# What does a binder need to hold the Spongiibacter PaaI family thioesterase?

The target is a PaaI family thioesterase from Spongiibacter.

Target sequence: MSDHTQSALAIPEGFRPIRSGSPFDERFGGVYCKEDGNRFLLGFRVQPHHLNDGGTLHGGVMATLADWQLEGVRPQLGISAEVITPTISLSVEYLAPSTVGTWLECRAELQKRTGRMAFTRAELYADETLVARSSAIYHLPRGA

Starting binder, the first working design: SEDDKDYYFKLEGKRGIVEVFVWQPPDITFIAITLNGKVRYLLSGKLSEELIRKAFDAVEKLMQ

In silico complex, binder last:
């Protein structure tokens, strides 16, 4: 029997857990953010409960990560984490499969802001491989 | 979010690398077991002797 070392899979440097508070986020698992200039990168480590019955990443889990692209651009919008920004539209193009143990990361950019809406785009990476693209529209409350 | 909910083990067997991924919120345990990056077993349930035995059996099969 070979030498076995138990280790937790590392979270990439600079990422810290974020406090979400919602029952959905608690059941989803550990979600992390990292400052990246004037935005946040969002990510998590793929765990067994994120998989479909074929053993690859569930498409709905990828869409969940994609829906966090607004969180990534809050610094560009000048709004705090407490500002409620409901999703109006979310589109995800799935480019490649992912599997358990992979670090999934959402890298978002603010594309346009009006007085009531934010338009965003995101690239989603499994480690260093682009695995999805996304765009979204979010409602911004008055005075945001 | 909560510390110590996930565990990872890596084992080298005759047919390749066996990896065990565990996610364990308070009321349920999820386990994925891979051989060379491909998921071969998915197990879930309350933590119990039966679940643990199934996981060990699966690993033993893949280590041969």
């Amino acid at each position: 029997m070979s030498d076995h070392t138990q280790s937790a899979l590392a979270i990439p440097e600079g990422f810290r857990p974020i406090r979400s508070g919602s029952p959905f986020d608690e059941r989803f698992g550990g979600v992390y953010c990292k400052e990246d200039g004037n935005r946040f990168l969002l990510g998590f480590r793929v765990q067994p409960h994120h998989l479909n019955d074929g053993g690859t990443l569930h498409g709905g889990v990828m869409a969940t990560l994609a829906d966090w692209q607004l969180e990534g651009v809050r610094p560009q919008l000048g709004i705090s984490a407490e500002v409620i920004t409901p999703t109006i539209s979310l589109s995800v193009e799935y480019l490649a499969p992912s599997t358990v143990g992979t670090w999934l990361e959402c890298r978002a950019e603010l594309q346009k802001r009006t007085g009531r809406m934010a338009f965003t785009r995101a690239e989603l990476y499994a480690d260093e491989t682009l695995v999805a693209r996304s765009s979204a529209i979010y409602h911004l409350p008055r005075g945001a | 979010s909560e510390d110590d909910k996930d565990y990872y083990f890596k084992l080298e067997g005759k047919r390749g690398i066996v990896e065990v991924f565990v996610w364990q919120p308070p009321d349920i345990t999820f386990i994925a077991i891979t051989l060379n990056g491909k998921v071969r077993y998915l197990l879930s349930g309350k933590l119990s002797e039966e679940l643990i035995r199934k996981a060990f059996d699966a690993v033993e099969k893949l280590m041969q």

Every structure and every binding effect described here is computed; none of these binders has been made or tested in a laboratory.

## Trp23 to Leu

Would the Trp23 to Leu candidate be expected to bind the target more tightly or more loosely than the working design? Trp23 sits on the binder's second strand, where its broad ring lies against Gly29, Gln47, Pro48 and His49 of the target.

Prediction: more loosely, so the working design stays as it is. The model finds no reliable placement for Leu23. A likely reason is that leucine, smaller and not aromatic, cannot cover the surface that tryptophan covers.

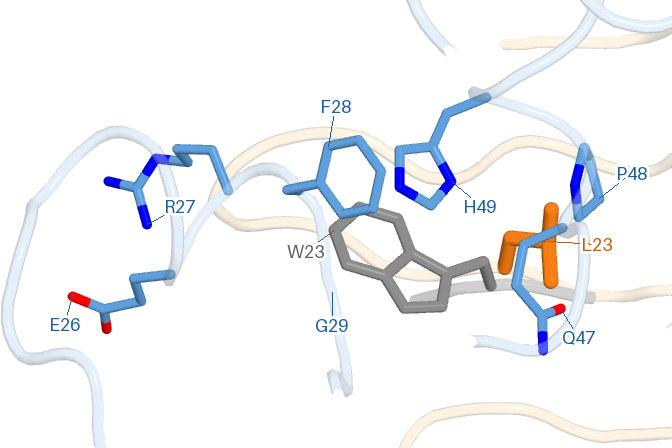
Close-up of Trp23 to Leu, laid onto the earlier design's pose, with the old side chain gray, the new one orange and target residues Glu26, Arg27, Phe28, Gly29, Gln47, Pro48 and His49 blue. These views use one predicted model apiece and draw its polar contacts as dashes; the text follows the consensus of the predictions, so the two can differ.

## Asp6 to Ser with Phe30 to Tyr

Should a candidate with both mutations be considered a predicted downgrade? Asp6, on the first strand, hydrogen-bonds to the target's Gln47 and rests on it. Phe30, on the third strand, covers the target's Pro48 and His49.

Prediction: no, an upgrade, and both mutations are carried forward. Ser6 makes only light contact with the target's Ser7, Ala8 and Gln47, while Tyr30 still covers Pro48 and His49. The binder's Glu2 now also touches the target's Gly30. Tyrosine probably suits its site because it keeps the aromatic ring, but the pair was tried together, so neither mutation can be credited alone.

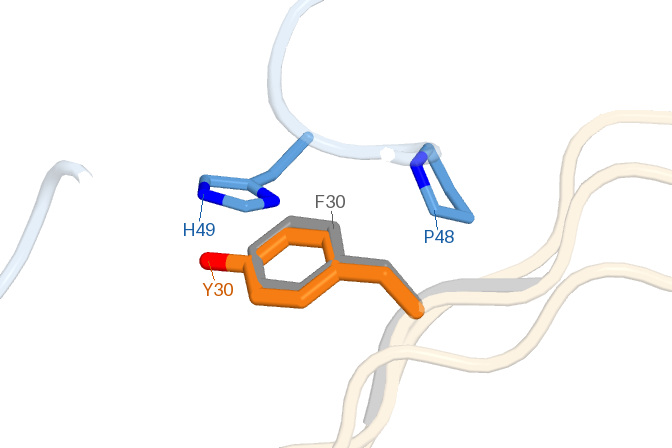
Close-up of Phe30 to Tyr, with the target's Pro48 and His49.

## Ala32 to Ile

In the computational model, does Ala32 to Ile tighten or loosen the complex? Ala32 is a small residue on the third strand, set against the target's Pro48 and Val100.

Prediction: it loosens the complex greatly, and the mutation is dropped. Ile32 has no dependable position at the interface. Both residues are nonpolar, so the likely problem is size: the space beside Pro48 and Val100 seems to have little room for a larger side chain.

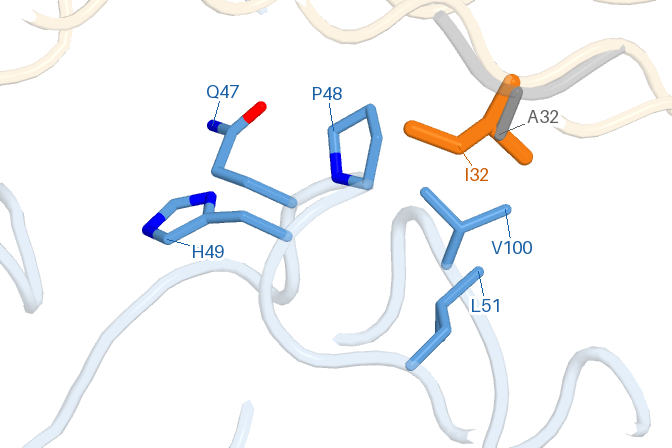
Close-up of Ala32 to Ile, laid onto the earlier design's pose, with the target's Gln47, Pro48, His49, Leu51 and Val100.

## Phe21 to Ile with Ala32 to Gln

Does this pair make a better binder, by prediction? Phe21, on the second strand, contacts the target's Leu9, Pro48, Val100 and Gly101. Its neighbor at the interface, Ala32, contacts Pro48 and Val100.

Prediction: no, a much worse one, and the working design is unchanged. Neither Ile21 nor Gln32 is placed with any confidence. Glutamine is both larger and more polar than alanine, which may suit this nonpolar spot poorly. How much the loss of the Phe21 ring adds cannot be separated.

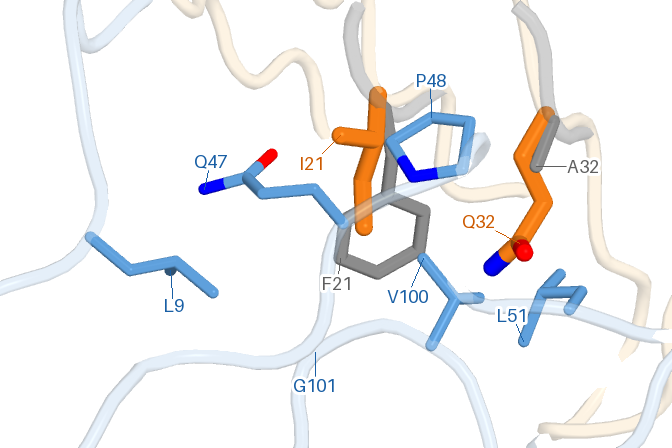
Close-up of Phe21 to Ile and Ala32 to Gln, laid onto the earlier design's pose, with the target's Leu9, Gln47, Pro48, Leu51, Val100 and Gly101.

## Tyr8 to Leu

Is the Tyr8 to Leu candidate predicted to bind more tightly or more loosely than the working design? Tyr8, on the first strand, pairs backbone to backbone with the target's Gln6, and its side chain covers Gln6 and Leu9.

Prediction: more loosely, so Tyr8 is kept. Leu8 still touches the target's Leu9, but the contacts with Gln6 are gone. The smaller side chain probably covers less of the target.

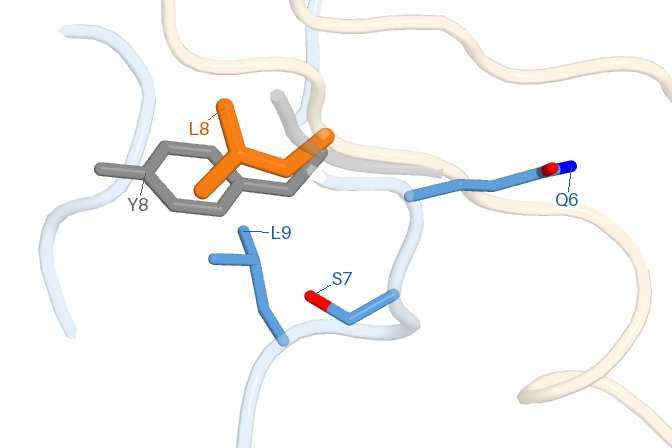
Close-up of Tyr8 to Leu, with the target's Gln6, Ser7 and Leu9.

## Glu2 to Pro with Val22 to Gln

Should this candidate be considered a predicted downgrade? Glu2, in the loop at the binder's start, lies on the target's Gly29 and Gly30. Val22, on the second strand, only grazes Gln47 and Pro48.

Prediction: no, essentially a lateral move, and neither mutation is adopted. Pro2 keeps its contact with Gly30, Gln22 grazes the same two residues as before, and the binder's Leu11 gains a contact with the target's Met1. The contacts hardly change, which fits the result.

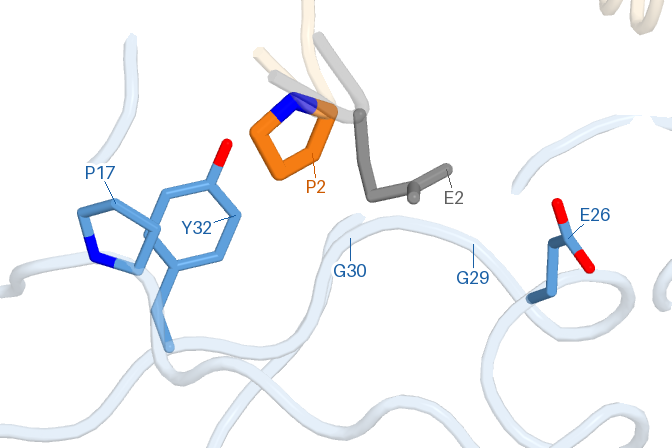
Close-up of Glu2 to Pro, with the target's Pro17, Glu26, Gly29, Gly30 and Tyr32.

## Asp3 to Gln, Tyr8 to Trp, Phe21 to Ile and Tyr30 to Thr

Do these four mutations tighten or loosen the modelled complex? Asp3 lightly meets the target's Ala8 and Tyr32. Tyr8 pairs with and covers Gln6 and also covers Leu9; Phe21 covers Leu9, Pro48, Val100 and Gly101; Tyr30 covers Pro48 and His49.

Prediction: they loosen it greatly, and all four are dropped. None of the new side chains has a trustworthy placement. Ile21 and Thr30 each remove an aromatic ring from the interface, a plausible cause, though the four effects cannot be told apart.

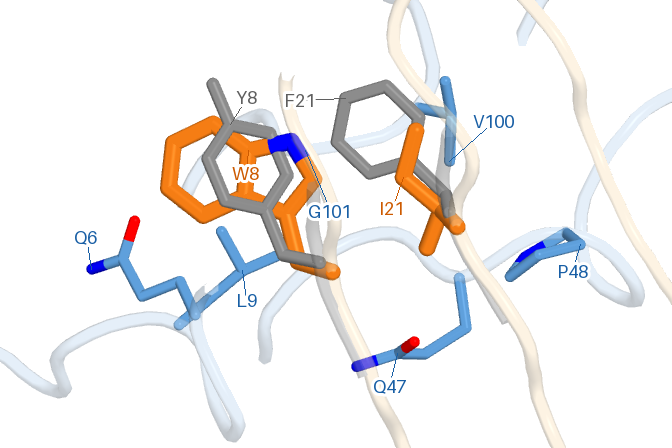
Close-up of Phe21 to Ile and Tyr8 to Trp, with the target's Gln6, Leu9, Gln47, Pro48, Val100 and Gly101.

## Pro25 to Gln

Does Pro25 to Gln make a better binder, by prediction? Pro25 lies on the second strand and has no lasting contact with the target.

Prediction: yes, a far better one, and Gln25 joins the working design. Its side chain hydrogen-bonds to the backbone of the target's Glu26 and to Arg27, and the binder's Asp27 now forms a salt bridge with Arg27. The likely reason is polarity: glutamine's side chain can form hydrogen bonds and proline's cannot. As the only mutation here, it earns the predicted gain.

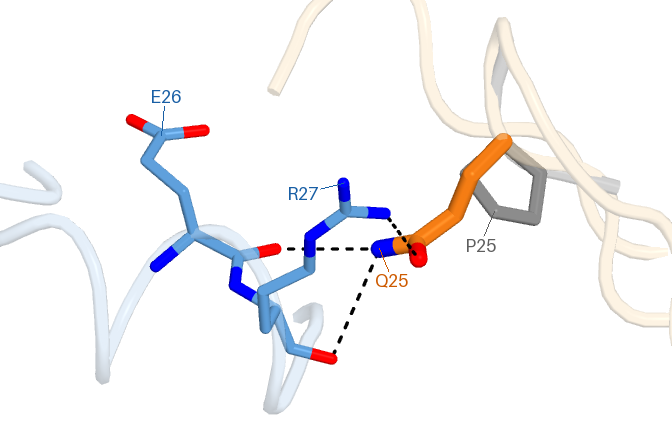
Close-up of Pro25 to Gln, with the target's Glu26 and Arg27.

## Leu11 to Asn with Glu12 to Asn

Is this candidate predicted to bind more tightly or more loosely? On the first strand, Leu11 rests on the target's Asp3, and Glu12 lightly meets Met1, Ser2 and Asp3.

Prediction: neither; it binds about as well, and the working design stays. Asn11 hydrogen-bonds to the target's His4, and Asn12 touches Asp3 and pairs with its backbone. Elsewhere on the strand, Tyr8 pairs with Ser7 instead of Gln6 and no longer covers Gln6, Tyr7 loses its pairing with Ser7, Phe9 meets Gln6, and Lys10 pairs with Thr5. Gains and losses may simply balance.

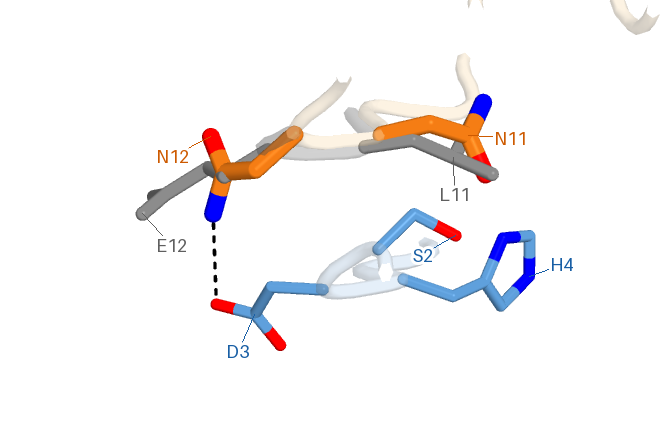
Close-up of Glu12 to Asn and Leu11 to Asn, with the target's Ser2, Asp3 and His4.

## Ser6 to Thr, Glu12 to Ala, Ala32 to Leu and Leu42 to Tyr

Should this candidate be considered a predicted downgrade? Ser6 lightly meets the target's Ser7, Ala8 and Gln47, and Glu12 lightly meets Met1, Ser2 and Asp3. Ala32 sits against Pro48 and Val100. Leu42, on the fourth strand, skims Leu51, Asn52, Asp53 and Gly55.

Prediction: yes, a severe downgrade, and nothing is kept. The model cannot place the four new side chains reliably. Leu32 puts extra bulk where Ile32 alone already fared badly, so crowding there is a reasonable suspicion; the other three remain unresolved.

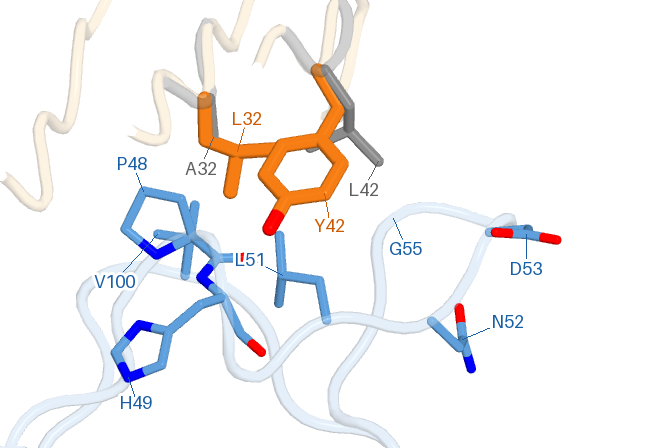
Close-up of Leu42 to Tyr and Ala32 to Leu, laid onto the earlier design's pose, with the target's Pro48, His49, Leu51, Asn52, Asp53, Gly55 and Val100.

## Ser6 to Tyr, Lys10 to Leu, Val22 to Asn and Ile31 to Phe

Do these mutations tighten or loosen the modelled complex? Ser6 has light contact with the target's Ser7, Ala8 and Gln47. Lys10 pairs through its backbone with His4. Val22 grazes Gln47 and Pro48, and Ile31, on the third strand, grazes Pro48.

Prediction: they loosen it greatly, and the working design is retained. No new side chain settles into a credible position. Tyr6 and Phe31 are larger than the residues they replace and may crowd the interface, but the contacts do not show which mutation matters.

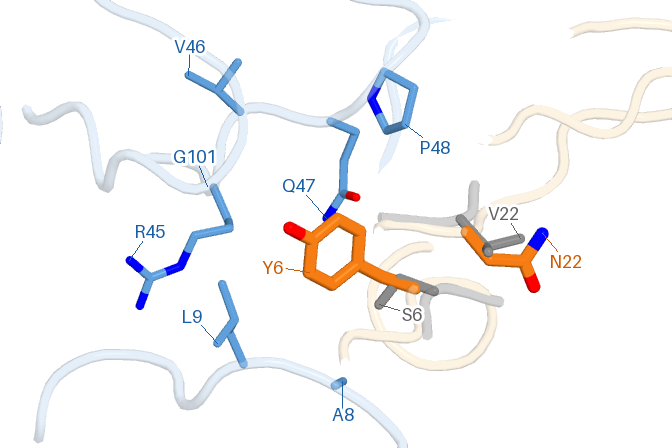
Close-up of Ser6 to Tyr and Val22 to Asn, laid onto the earlier design's pose, with the target's Ala8, Leu9, Arg45, Val46, Gln47, Pro48 and Gly101.

## Tyr8 to Phe, Leu11 to Ile, Phe21 to Leu and Gln25 to Ser

Does this set make a better binder, by prediction? Tyr8 pairs with Gln6 and covers Gln6 and Leu9 of the target. Leu11 rests on Asp3, and Phe21 covers Pro48, Val100 and Gly101. Gln25 hydrogen-bonds to Arg27 and to the backbone of Glu26.

Prediction: no, a far worse one, and all four are discarded. The new side chains have no dependable placement. Serine is shorter than glutamine and may not replace its hydrogen bonds, though the damage cannot be assigned to one site.

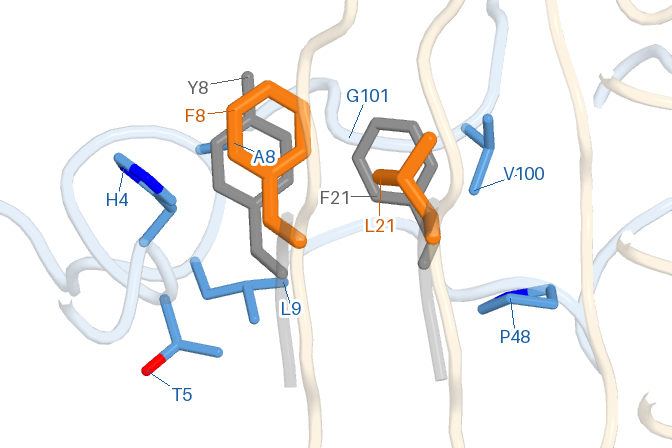
Close-up of Tyr8 to Phe and Phe21 to Leu, with the target's His4, Thr5, Ala8, Leu9, Pro48, Val100 and Gly101.

## Ser6 to Thr, Gln25 to Pro, Tyr30 to Leu and Val39 to Ala

Is this candidate predicted to bind more tightly or more loosely? Ser6 lightly meets the target's Ser7, Ala8 and Gln47. Gln25 bonds to Arg27 and the backbone of Glu26, Tyr30 covers Pro48 and His49, and Val39, on the fourth strand, touches Gly55.

Prediction: far more loosely, so the working design stands. None of the replacements is confidently positioned. Pro25 undoes a mutation that was predicted to help greatly by itself, so it probably contributes; the shares of the others are unknown.

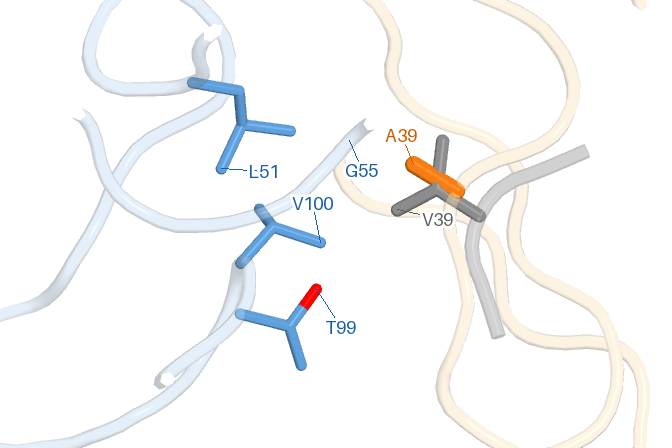
Close-up of Val39 to Ala, with the target's Leu51, Gly55, Thr99 and Val100.

## Tyr30 to Leu with Leu42 to Glu

Should this pair be considered a predicted downgrade? Tyr30 covers the target's Pro48 and His49, while Leu42 skims Leu51, Asn52, Asp53 and Gly55.

Prediction: yes, a large one, and neither mutation is kept. Leu30 and Glu42 both lack a believable placement. Glu42 would bring a negative charge near the target's Asp53, also negative, and Leu30 gives up an aromatic ring. Either could hurt, and the pair does not separate them.

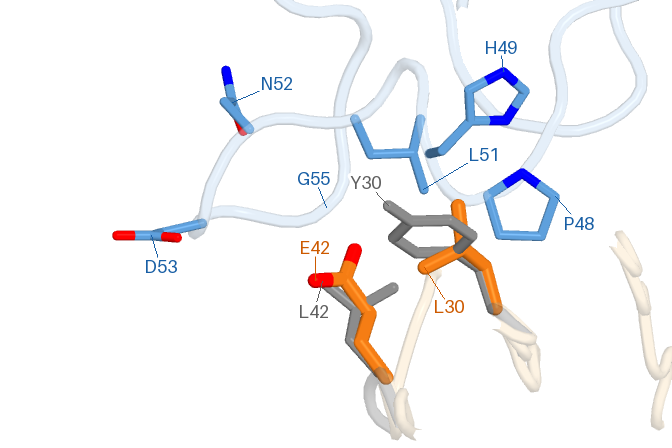
Close-up of Leu42 to Glu and Tyr30 to Leu, laid onto the earlier design's pose, with the target's Pro48, His49, Leu51, Asn52, Asp53 and Gly55.

## Lys61 to Glu with Met63 to Leu

Do these mutations tighten or loosen the modelled complex? Both residues are on the binder's helix. Lys61 has no lasting contact with the target, and Met63 touches Met1.

Prediction: neither; the complex is about as strong, and the working design does not change. Glu61 makes no steady contact, and Leu63 loses the one to Met1. That contact probably contributes little.

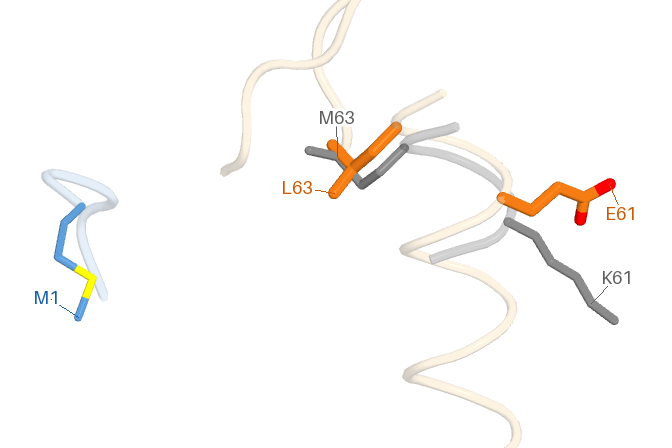
Close-up of Met63 to Leu and Lys61 to Glu, with the target's Met1.

## Tyr7 to Lys, Phe21 to Tyr, Val22 to Ile and Ala32 to Leu

Does this set make a better binder, by prediction? Tyr7, on the first strand, pairs with and covers the target's Ser7. Phe21 covers Pro48, Val100 and Gly101, Val22 grazes Gln47 and Pro48, and Ala32 sits against Pro48 and Val100.

Prediction: no, a far worse one, and the set is rejected. The model offers no firm position for any of the four. Leu32 again adds bulk beside Pro48 and Val100, which may be part of the trouble.

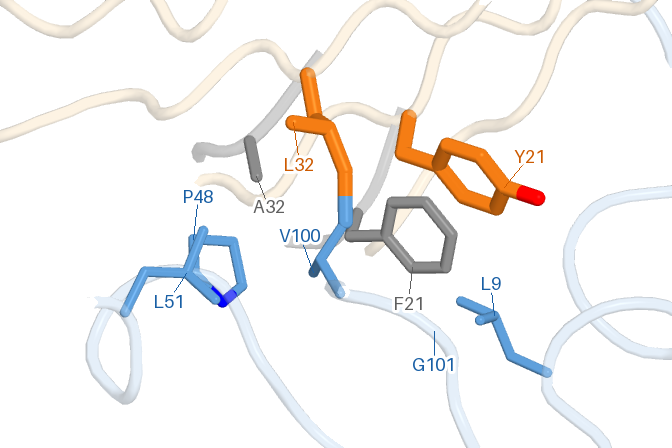
Close-up of Phe21 to Tyr and Ala32 to Leu, with the target's Leu9, Pro48, Leu51, Val100 and Gly101.

## Ser6 to Asp, Tyr8 to His, Phe9 to Gln and Ile31 to Leu

Is this candidate predicted to bind more tightly or more loosely? Ser6 lightly meets the target's Ser7, Ala8 and Gln47. Tyr8 pairs with Gln6 and covers Gln6 and Leu9, Phe9 rests on Thr5, and Ile31 grazes Pro48.

Prediction: far more loosely, and the working design is kept. Here the new residues are placed: Asp6 on Ala8, His8 on Leu9 and paired with Ser7, Gln9 on His4 and Gln6, and Leu31 still grazing Pro48. Tyr7 loses its pairing with Ser7, and Gln25 its bond to the Glu26 backbone. These changes do not fully explain so large a drop.

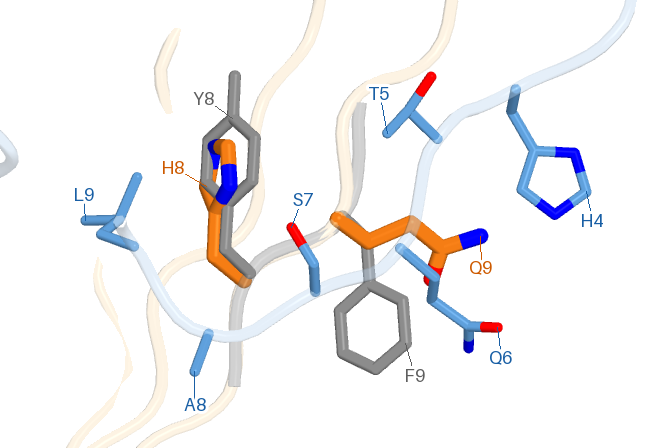
Close-up of Tyr8 to His and Phe9 to Gln, with the target's His4, Thr5, Gln6, Ser7, Ala8 and Leu9.

## Tyr8 to Thr, Phe9 to Leu, Val22 to Leu and Trp23 to Thr

Should this candidate be considered a predicted downgrade? Tyr8 pairs with Gln6 and covers Gln6 and Leu9 of the target, Phe9 rests on Thr5, and Val22 grazes Gln47 and Pro48. Trp23 covers Gly29, Gln47, Pro48 and His49, and hydrogen-bonds to His49.

Prediction: yes, a severe one, and the working design remains. Thr23 keeps only a hydrogen bond to Gln47. Thr8 touches Leu9 and pairs with Ser7, Leu9 of the binder meets Gln6, and Leu22 grazes Pro48. Tyr7's pairing with Ser7 and Gln25's bond to the Glu26 backbone disappear. Small Thr23 probably cannot replace tryptophan's coverage, but it did not act alone.

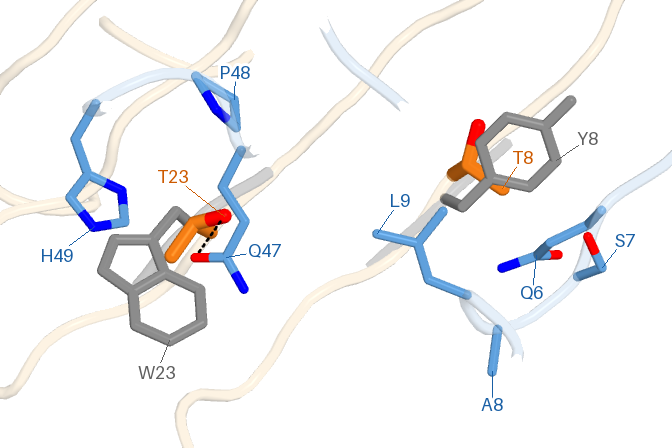
Close-up of Tyr8 to Thr and Trp23 to Thr, with the target's Gln6, Ser7, Ala8, Leu9, Gln47, Pro48 and His49.

## Glu12 to Lys, Val22 to Ile, Trp23 to Tyr and Phe56 to Lys

Do these mutations tighten or loosen the modelled complex? Glu12 lightly meets the target's Met1, Ser2 and Asp3, and Val22 grazes Gln47 and Pro48. Trp23 covers Gly29, Gln47, Pro48 and His49, with a hydrogen bond to His49. Phe56, on the helix, has no steady contact.

Prediction: they tighten it, and all four enter the working design. Tyr23 covers Gly29, Gln47 and His49, and its side chain hydrogen-bonds to the backbone of Gly30. Lys12 lightly meets Asp3, Ile22 grazes the same residues as Val22, and Lys56 stays clear of the target. Tyrosine probably works at position 23 because it remains aromatic, but the gain belongs to the set.

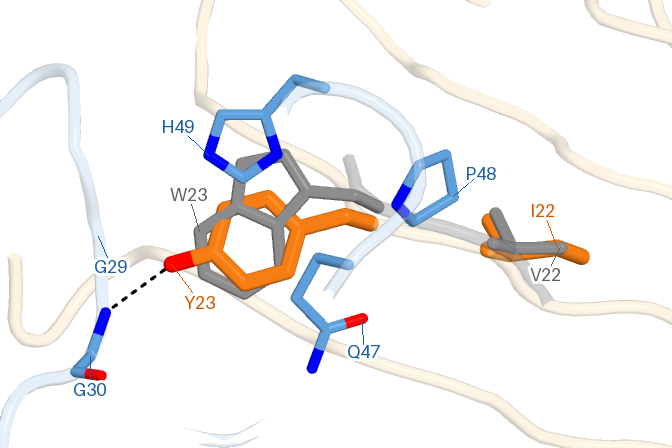
Close-up of Trp23 to Tyr and Val22 to Ile, with the target's Gly29, Gly30, Gln47, Pro48 and His49.

## Which design is best overall?

It is this last candidate, predicted to bind far better than the starting design. It carries Ser6, Lys12, Ile22, Tyr23, Gln25, Tyr30 and Lys56.

Final binder: SEDDKSYYFKLKGKRGIVEVFIYQQPDITYIAITLNGKVRYLLSGKLSEELIRKAKDAVEKLMQ

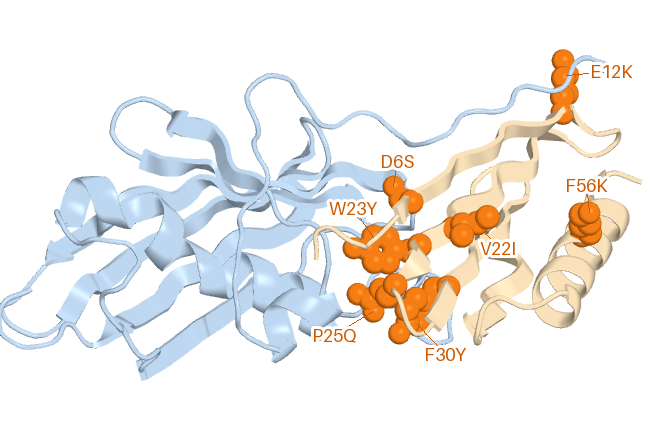
The whole final complex, with the target pale blue, the binder pale orange and the side chains that differ from the start shown as orange spheres.

## What does this target want from a binder?

The predictions favor a polar side chain at binder position 25, where glutamine reaches the target's Glu26 backbone and Arg27. This is the clearest lesson, because the mutation was tried alone. An acidic Asp27 beside it adds a salt bridge to Arg27.

They favor an aromatic residue at position 23, against Gly29, Gln47 and His49. Leucine alone weakens the modelled complex, while tyrosine belongs to a set that improves it. Position 30 also seems to want an aromatic ring over Pro48 and His49, and position 21 a phenylalanine against Pro48, Val100 and Gly101, though replacements at both were tried only in combination.

Position 32 should stay small: isoleucine alone is predicted to be very harmful, and sets containing leucine or glutamine there also fail. Tyrosine is the favored choice at position 8; leucine alone is worse, and the other replacements came in failing sets.

The binder's edges look more forgiving. Changes at positions 2, 11, 61 and 63 appear in candidates predicted to bind about as well, although Leu11 to Ile also occurs in a failing set. What the predictions advise against is bulk at position 32, loss of the ring at position 23, and loss of the hydrogen-bonding side chain at position 25.